# Redesigning a three-helix minibinder against the head decoration protein

The target is the head decoration protein; the sequence may be one domain of it.

Target sequence: MEPRKMKIVDTKHSVTGPVVTKVGPNKVETKAKIYSCALILTDGTPQPPTLENVMGETERQTVVGQYIVKADEVNEEVAKSEAYKAALNRVYSYGFTVVE

Starting minibinder: DKKIRKVIKLAAEYSDESNYKSKNLKFMAKQFKDDLQMYVGKLEKENSYDNAVKLVASTYYWAELLSPEFLKKLKKILD

Backbone model:
């Protein structure tokens, strides 16, 4: 069996929200933020050439981890770290081996 | 709530990889489907405010990532 060896070529952190929902007594104050971490992975497979594709680029797969918090409870350092951990755990759940 | 049921129906529609052409988008749609199933399962087990908020937030994130059309429809439900 050959495990898929994947290299992380980029890590993108983002924050979505606040997303406001109309549930609960304080509708406009009940907000969630989504901290996300997108890991851009490649196994070295060349992409077919296109006008938009620079020669030498490889096919990429994106794995996303998220950490959803209430907006008033945010520790941003912790939330970004948890999103990264979630993304990495998802990579492992697909049977990928991360190479340097 | 009728709003939550509308969100779940829309999310189920847009979690289908057949909506997307690129291999990477299909791969991400599969991840969204997994997350959707998890949050729907949690909401069915415990119909709580916290679980409903997480379902909506997760769906919003995936809509923003996957498709402008999905996001636009979702925003109408949430408005």
């Amino acid at each position: 069996m050959e495990p898929r060896k994947m290299k992380i070529v980029d890590t993108k952190h983002s924050v979505t929200g606040p997303v406001v929902t109309k549930v609960g007594p304080n509708k406009v104050e009940t907000k969630a933020k989504i901290y996300s971490c997108a890991l851009i992975l490649t196994d070295g497979t060349p992409q077919p050439p296109t006008l938009e594709n620079v020669m030498g680029e490889t096919e990429r797969q994106t794995v996303v981890g998220q950490y959803i918090v209430k907006a008033d409870e945010v520790n941003e350092e912790v939330a970004k770290s948890e999103a990264y951990k979630a993304a990495l755990n998802r990579v492992y759940s697909y049977g990928f081996t991360v190479v340097e | 709530d009728k709003k939550i049921r509308k969100v779940i129906k829309l999310a189920a529609e847009y979690s289908d990889e057949s909506n997307y052409k690129s291999k990477n988008l299909k791969f991400m749609a599969k991840q969204f489907k997994d997350d959707l199933q998890m949050y729907v399962g949690k909401l069915e087990k415990e119909n709580s405010y916290d679980n409903a908020v997480k379902l909506v937030a997760s769906t919003y994130y995936w809509a923003e990532l996957l498709s402008p059309e999905f996001l636009k429809k979702l925003k109408k439900i949430l408005d």

All structures below are models, and every outcome is a computed prediction of binding rather than a measurement.

Trial 1. The parent is the starting design, and two mutations on its helix 2 are tried together: Q31V and D34L. The side chain of Q31 hydrogen-bonds to the backbone of the target's T62 and V64 and packs against R90 and Y94. D34 only grazes Y94. The pair ranks far lower, so the parent stays. The model no longer settles on a trustworthy arrangement, which leaves no new contacts to read. One likely factor is that valine's side chain cannot form the hydrogen bonds glutamine made, though D34L may also contribute.

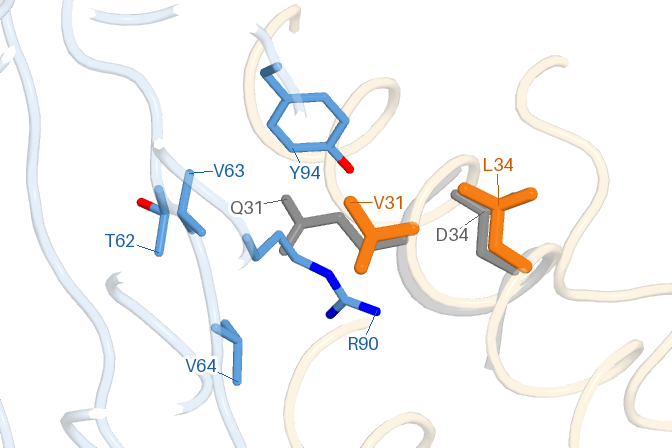
Q31V and D34L laid onto the parent's pose, with old side chains gray, new ones orange and the target's T62, V63, V64, R90 and Y94 blue. Here and below, any dashes link polar atoms that lie close in one sampled model; some don't hold up in repeat predictions, and the text doesn't count them.

Trial 2. Q31R revisits the same glutamine, now joined by A57V on helix 3. A57 is a small residue packed against the target's I34 and I68. Again the double mutant ranks far lower and the parent is kept. No reliable pose emerges, so the damage cannot be divided between the two positions. At 31, arginine would bring a positive charge close to the target's own R90, a plausible source of repulsion.

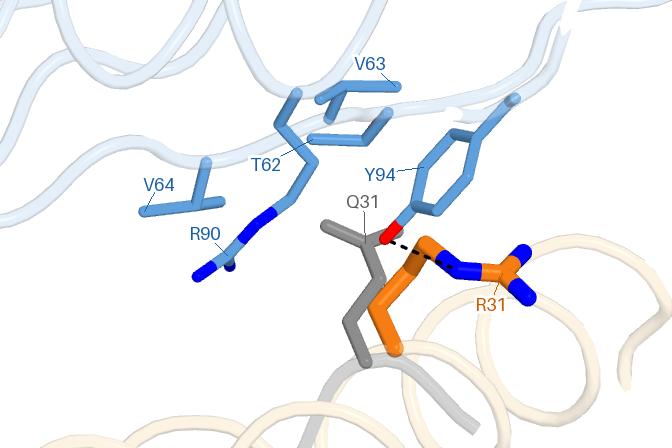
Q31R beside the target's T62, V63, V64, R90 and Y94.

Trial 3. K3E reverses a charge on helix 1, where K3 comes only loosely near the target's K22. D35E lengthens an acidic side chain on helix 2, where D35 forms a salt bridge with R90. Together they are predicted to be harmless, with no gain to carry forward. E35 keeps the salt bridge, and E3 lies loosely near K27. Elsewhere, Y49 exchanges its packing on G24 for a hydrogen bond to the backbone of V28, and S58 loses its hydrogen bond to Q66. The likely reason for the small effect is that either acid can pair with R90.

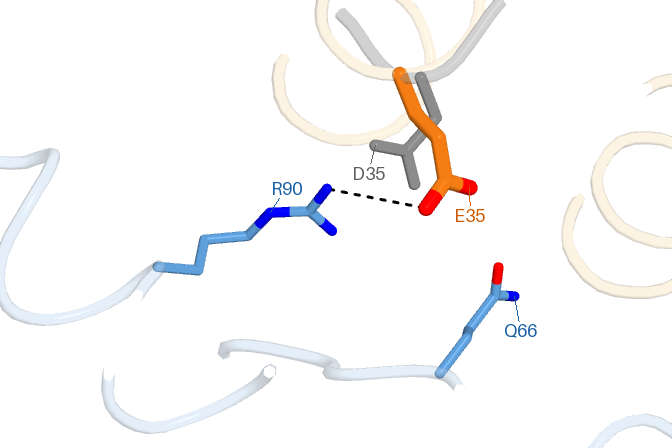
D35E beside the target's Q66 and R90.

Trial 4. Two helix 3 residues change: Y61W and E64D. Y61 packs on the target's I34, S36 and V64, while E64 barely reaches T16. The result is level with the parent, which remains in place. W61 keeps all the old contacts and adds T16 and Q66; D64 has no lasting contact. Q31 also gains a hydrogen bond to R90. More aromatic surface at 61 evidently need not bring a better prediction, but the contacts do not show why.

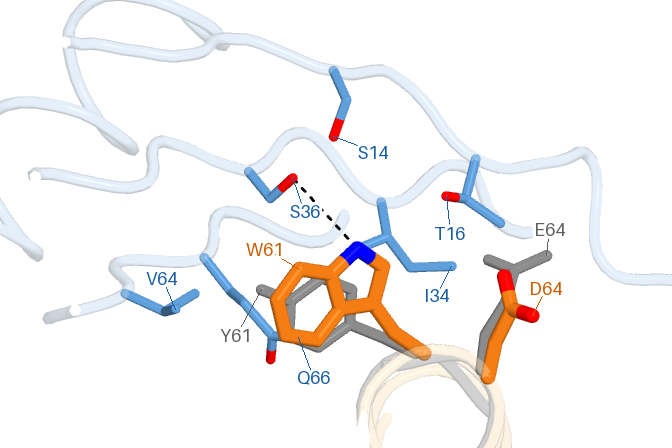
Y61W and E64D beside the target's S14, T16, I34, S36, V64 and Q66.

Trial 5. V56N and Y60F fall on helix 3. V56 packs on the target's T21, and Y60 packs on T16 and V19. This pair is also predicted to be harmless, and the parent does not change. N56 still packs on T21; F60 holds T16 but gives up V19. Y60's hydroxyl made no hydrogen bond to the target in the model, which may be why phenylalanine can stand in for it.

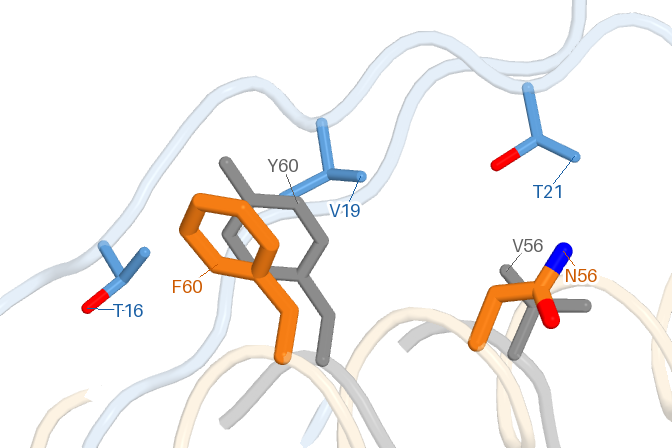
V56N and Y60F beside the target's T16, V19 and T21.

Trial 6. Y60A cuts the same tyrosine, with its T16 and V19 packing, down to a methyl group. W62Y accompanies it, replacing a tryptophan that packs on the target's V64. The combination ranks lower and is set aside. The model gives no dependable pose. Since Y60F was tolerated in its pair, losing the aromatic ring at 60 is a reasonable suspect, but W62Y is not cleared.

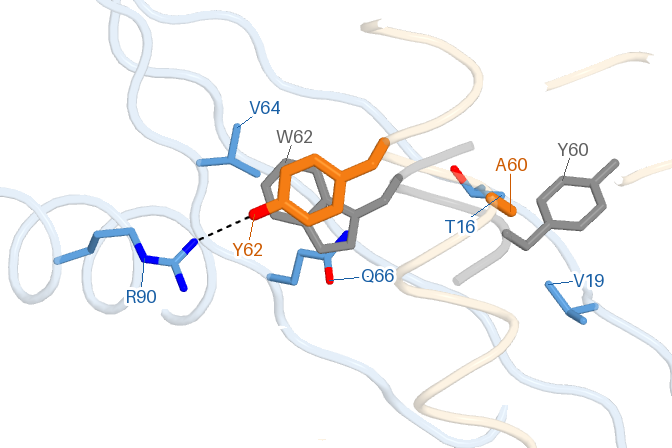
Y60A and W62Y beside the target's T16, V19, V64, Q66 and R90.

Trial 7. Q31L is tested alone. The glutamine still has its side-chain hydrogen bonds to the backbone of T62 and V64 and its packing on R90 and Y94. This single mutation is predicted to be severely harmful, so the parent stands. Once more the modelled complex is too uncertain for its contacts to be read. Leucine is close to glutamine in size but has no polar group in its side chain, so the lost hydrogen bonds are the likeliest cause.

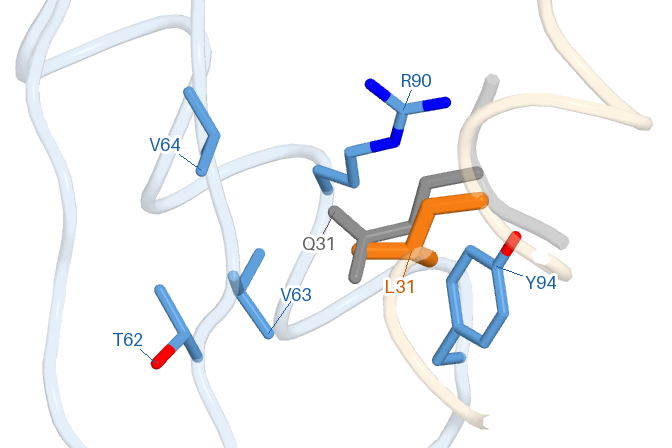
Q31L beside the target's T62, V63, V64, R90 and Y94.

Trial 8. F27Y, also alone, adds a hydroxyl to a helix 2 phenylalanine that packs on the target's Q61, T62, V63 and Y94. It ranks lower, and F27 is retained. Y27 keeps only Q61. Nearby, N24 loses its packing on Q61 and its hydrogen bond to T62, although Y49 gains one to the backbone of V28. The added polar group probably sits poorly where the phenylalanine ring was packed.

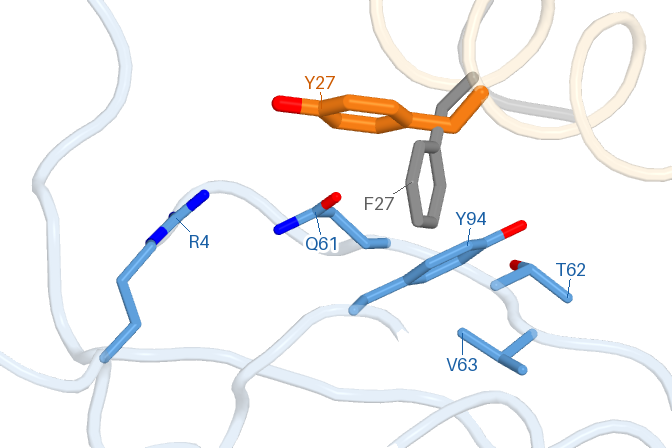
F27Y beside the target's R4, Q61, T62, V63 and Y94.

Trial 9. S58D and E64M are both on helix 3. S58 hydrogen-bonds to the target's Q66; E64 lies at the edge of T16. The prediction hardly moves, and the parent is unchanged. D58 loses the hydrogen bond and stays only loosely near Q66 and I68, while M64 now packs on T16. K30 also reaches Y94, and Y49 packs on V28 and hydrogen-bonds to its backbone. These gains may offset the loss at 58, but the pair cannot show that.

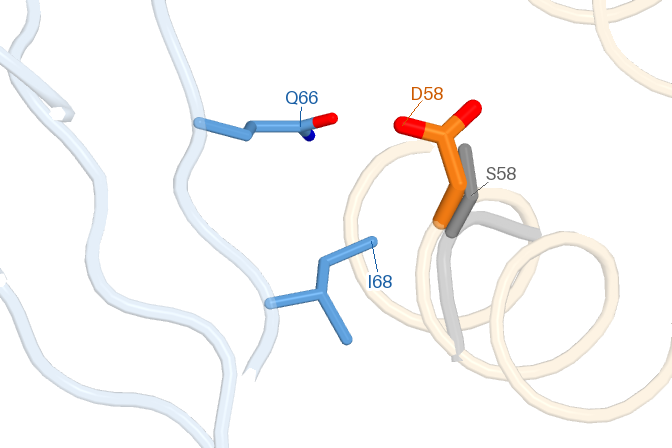
S58D beside the target's Q66 and I68.

Trial 10. D35E returns, this time with A57G. D35 pairs with the target's R90, and A57 packs on I34 and I68. The double mutant ranks lower and is not carried forward. E35 again keeps its salt bridge, whereas G57 only brushes I34. Because D35E was harmless alongside K3E, suspicion falls on A57G: glycine lacks the methyl group that filled this spot. That remains an inference, as A57G was not tested alone.

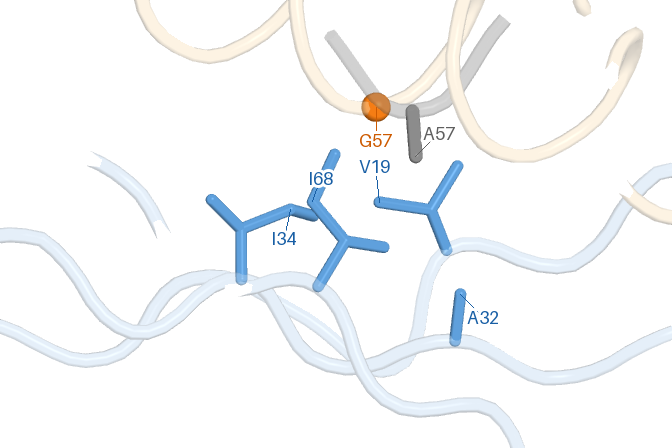
A57G beside the target's V19, A32, I34 and I68.

Trial 11. F27S removes the helix 2 phenylalanine that packs on Q61, T62, V63 and Y94, while A57F puts a large ring where alanine packs on I34 and I68. The outcome is a lower rank, with the parent kept. F57 spreads across the target's V19, T21, A32, I34 and I68, and Q31 gains a hydrogen bond to R90. S27, however, has only a hydrogen bond to Q61, N24 loses its packing there, and Y60 leaves V19. Small, polar serine probably cannot replace the hydrophobic packing of F27, whatever A57F contributes.

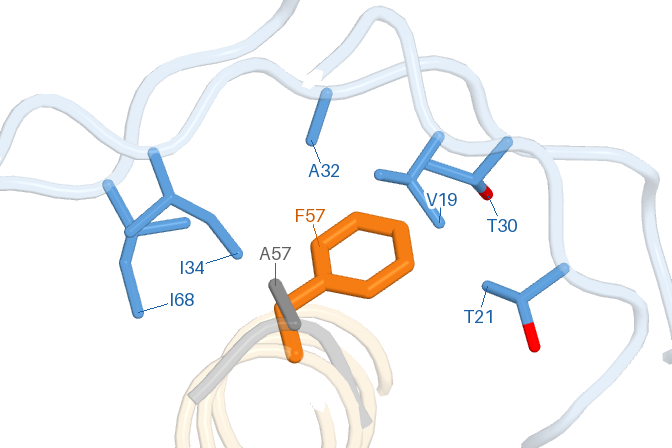
A57F beside the target's V19, T21, T30, A32, I34 and I68.

Trial 12. K3M is made alone on helix 1, where K3 has just a loose contact with the target's K22. It is predicted to be helpful and ranks higher, so the parent now carries K3M. M3 lies loosely near T21, K22 and V23. These contacts are too slight to explain much. An uncharged, hydrophobic side chain may simply suit the neighborhood of V23 better than a charged one.

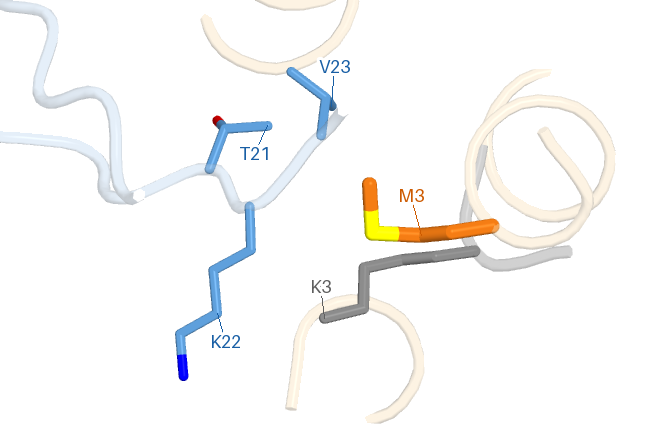
K3M beside the target's T21, K22 and V23.

Trial 13. On the K3M parent, D35Y and K54Y introduce two tyrosines. D35 forms the salt bridge with R90, and K54, on helix 3, packs on I68. The pair ranks lower, and the K3M design remains the parent. Y35 in fact gains contacts: it packs on V64, Q66 and R90 and hydrogen-bonds to R90 and to the backbone of V64. Y54 packs on A32 and I68, D34 takes up a salt bridge with R90, and Y39 reaches Q66 and I68. Yet V56 loses T21, A57 loses I68 and Y60 loses V19. The added bulk may disturb helix 3, with either tyrosine responsible.

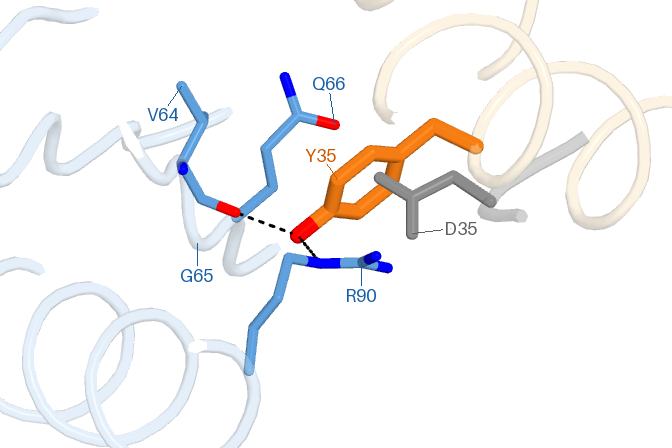
D35Y beside the target's V64, G65, Q66 and R90.

Trial 14. Y49A and A57R change both ends of a helix 3 stretch. Y49 packs on the target's V23 and G24, and A57 on I34 and I68. This combination is predicted to be harmful, leaving the parent as it was. A49 touches V28. R57 turns to T16, packing there and hydrogen-bonding to its backbone, but no longer covers the two isoleucines. V56 loses T21, and Y60 loses T16 and V19. A long, charged side chain is a poor match for the hydrophobic pair at I34 and I68, though Y49A may share the blame.

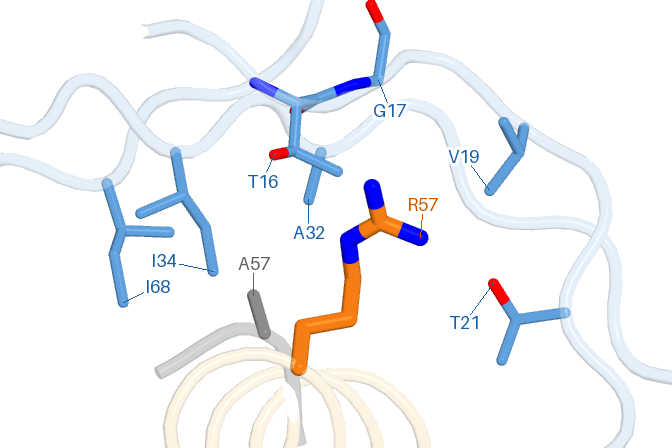
A57R beside the target's T16, G17, V19, T21, A32, I34 and I68.

Trial 15. V53A trims a helix 3 valine that packs on the target's T21 and T30. L65Q, further along the helix, replaces a leucine that barely meets V64. The pair ranks higher, and both mutations join K3M in the new parent. A53 keeps T30 but not T21, and Q65 has no steady contact. D1 now packs on V23, Y39 on I68 and Y49 on V28, while Y61 drops I34. The smaller alanine may allow a slightly different fit, but the contacts do not settle the cause or which mutation matters.

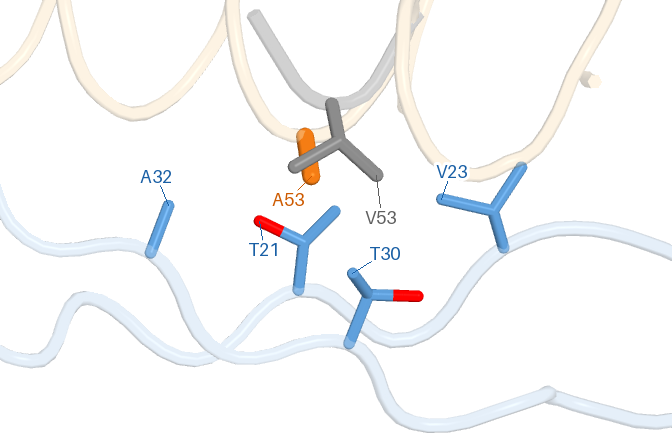
V53A beside the target's T21, V23, T30 and A32.

Trial 16. M28N and Q31L are neighbors on helix 2. M28 packs on the target's T62; Q31 still makes its hydrogen bonds to the backbone of T62 and V64. The double mutant ranks far lower, and the parent holds. This time the contacts are readable. L31 packs on R90 and Y94 and hydrogen-bonds to R90 through its own backbone, but its side chain cannot restore the lost bonds. N28 merely skims T62, and N24 loses its contacts with Q61 and T62. The result agrees with Q31L alone, while the share due to M28N stays unknown.

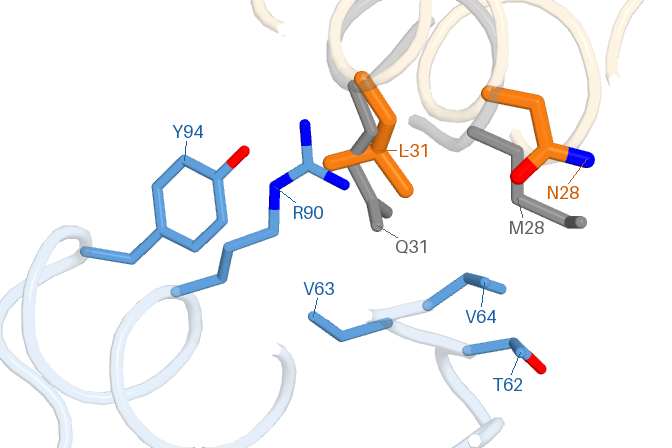
M28N and Q31L beside the target's T62, V63, V64, R90 and Y94.

Trial 17. D1N sits at the binder's start, where D1 packs on the target's V23 and hydrogen-bonds to the backbone of G24. S58R is on helix 3, where S58 hydrogen-bonds to Q66. Together they rank lower and are dropped. N1 loses all steady contact. R58 keeps the hydrogen bond and adds packing on Q66 and I68, and Q31 gains a hydrogen bond to R90. The visible loss is at position 1, but the pair does not reveal whether that or the bulky, charged arginine is to blame.

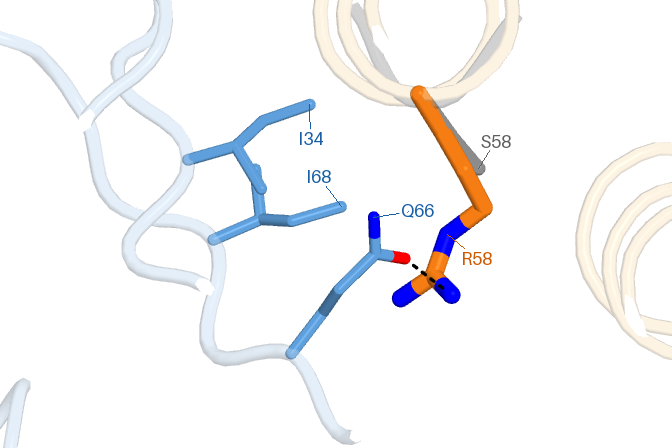
S58R beside the target's I34, Q66 and I68.

Trial 18. Y49P falls near the start of helix 3, and Y61A further along it. Y49 packs on the target's V23 and V28; Y61 packs on S36, V64 and Q66. The pair is predicted to be helpful, and both mutations enter the parent. P49 keeps V23, while A61 moves to T16 and I34. A53 regains T21, W62 adds Q66, and the backbone of S58 hydrogen-bonds to Q66, though D1 loses V23 and Y39 loses I68. A smaller residue at 61 may let its neighbors fit more closely, but the two mutations cannot be credited separately.

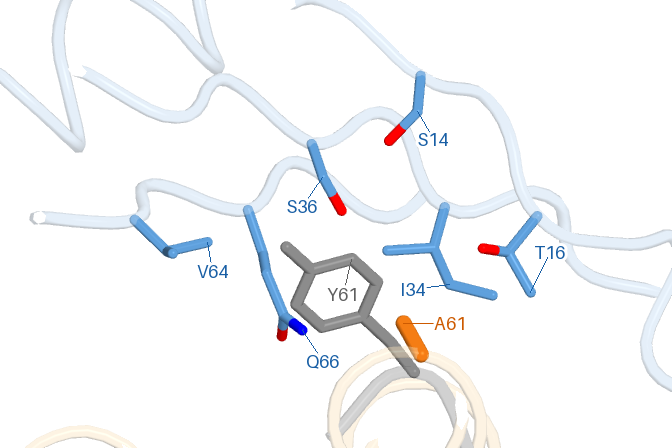
Y61A beside the target's S14, T16, I34, S36, V64 and Q66.

This last parent is the overall best. It carries K3M, Y49P, V53A, Y61A and L65Q, and is predicted to rank far higher than the starting design.

Final design: DKMIRKVIKLAAEYSDESNYKSKNLKFMAKQFKDDLQMYVGKLEKENSPDNAAKLVASTYAWAEQLSPEFLKKLKKILD

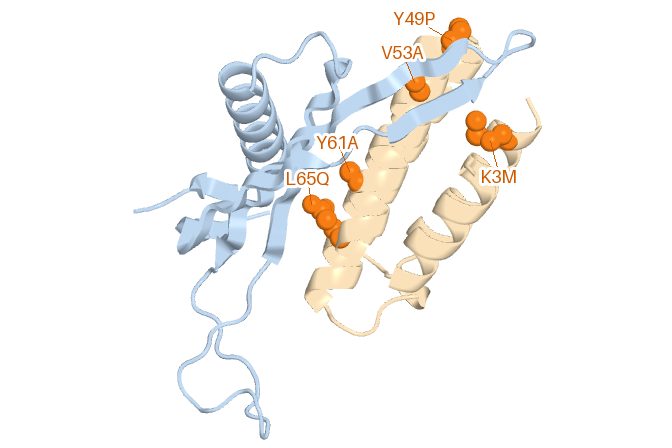
The whole final complex, with the target pale blue, the binder pale orange and the side chains that differ from the start shown as orange spheres.

## What this target wants from a binder

The predictions favor a helix 2 that combines specific polar contacts with a hydrophobic anchor. Position 31 gives the clearest lesson: keep glutamine, whose side chain bonds to the backbone of the target's T62 and V64. Leucine fails there even alone, and valine and arginine fail in pairs. Position 27 favors phenylalanine against Q61, T62, V63 and Y94; tyrosine alone ranks lower, and serine does so in a pair. Position 35 favors an acid to pair with R90. Glutamate looks acceptable, while the tyrosine result is clouded by its partner.

Helix 3 needs a closer fit. Position 57 favors small alanine against I34 and I68: glycine, valine, phenylalanine and arginine all appear in lower-ranking pairs, although none was isolated. Position 60 seems to need an aromatic ring near T16 and V19, with phenylalanine tolerated. Alanine is compatible with gains at 53 and 61, and proline with a gain at 49, but each arrived with a partner. At 58, serine's hydrogen bond to Q66 is worth keeping, though aspartate was harmless in its pair.

At the edge of the interface, methionine at position 3 is favored over lysine. The broader caution is to avoid losing Q31's hydrogen bonds, adding polarity at 27 or forcing bulk or charge into position 57. Nor do more contacts guarantee a better prediction: the tyrosines at 35 and 54 gained several and still ranked lower.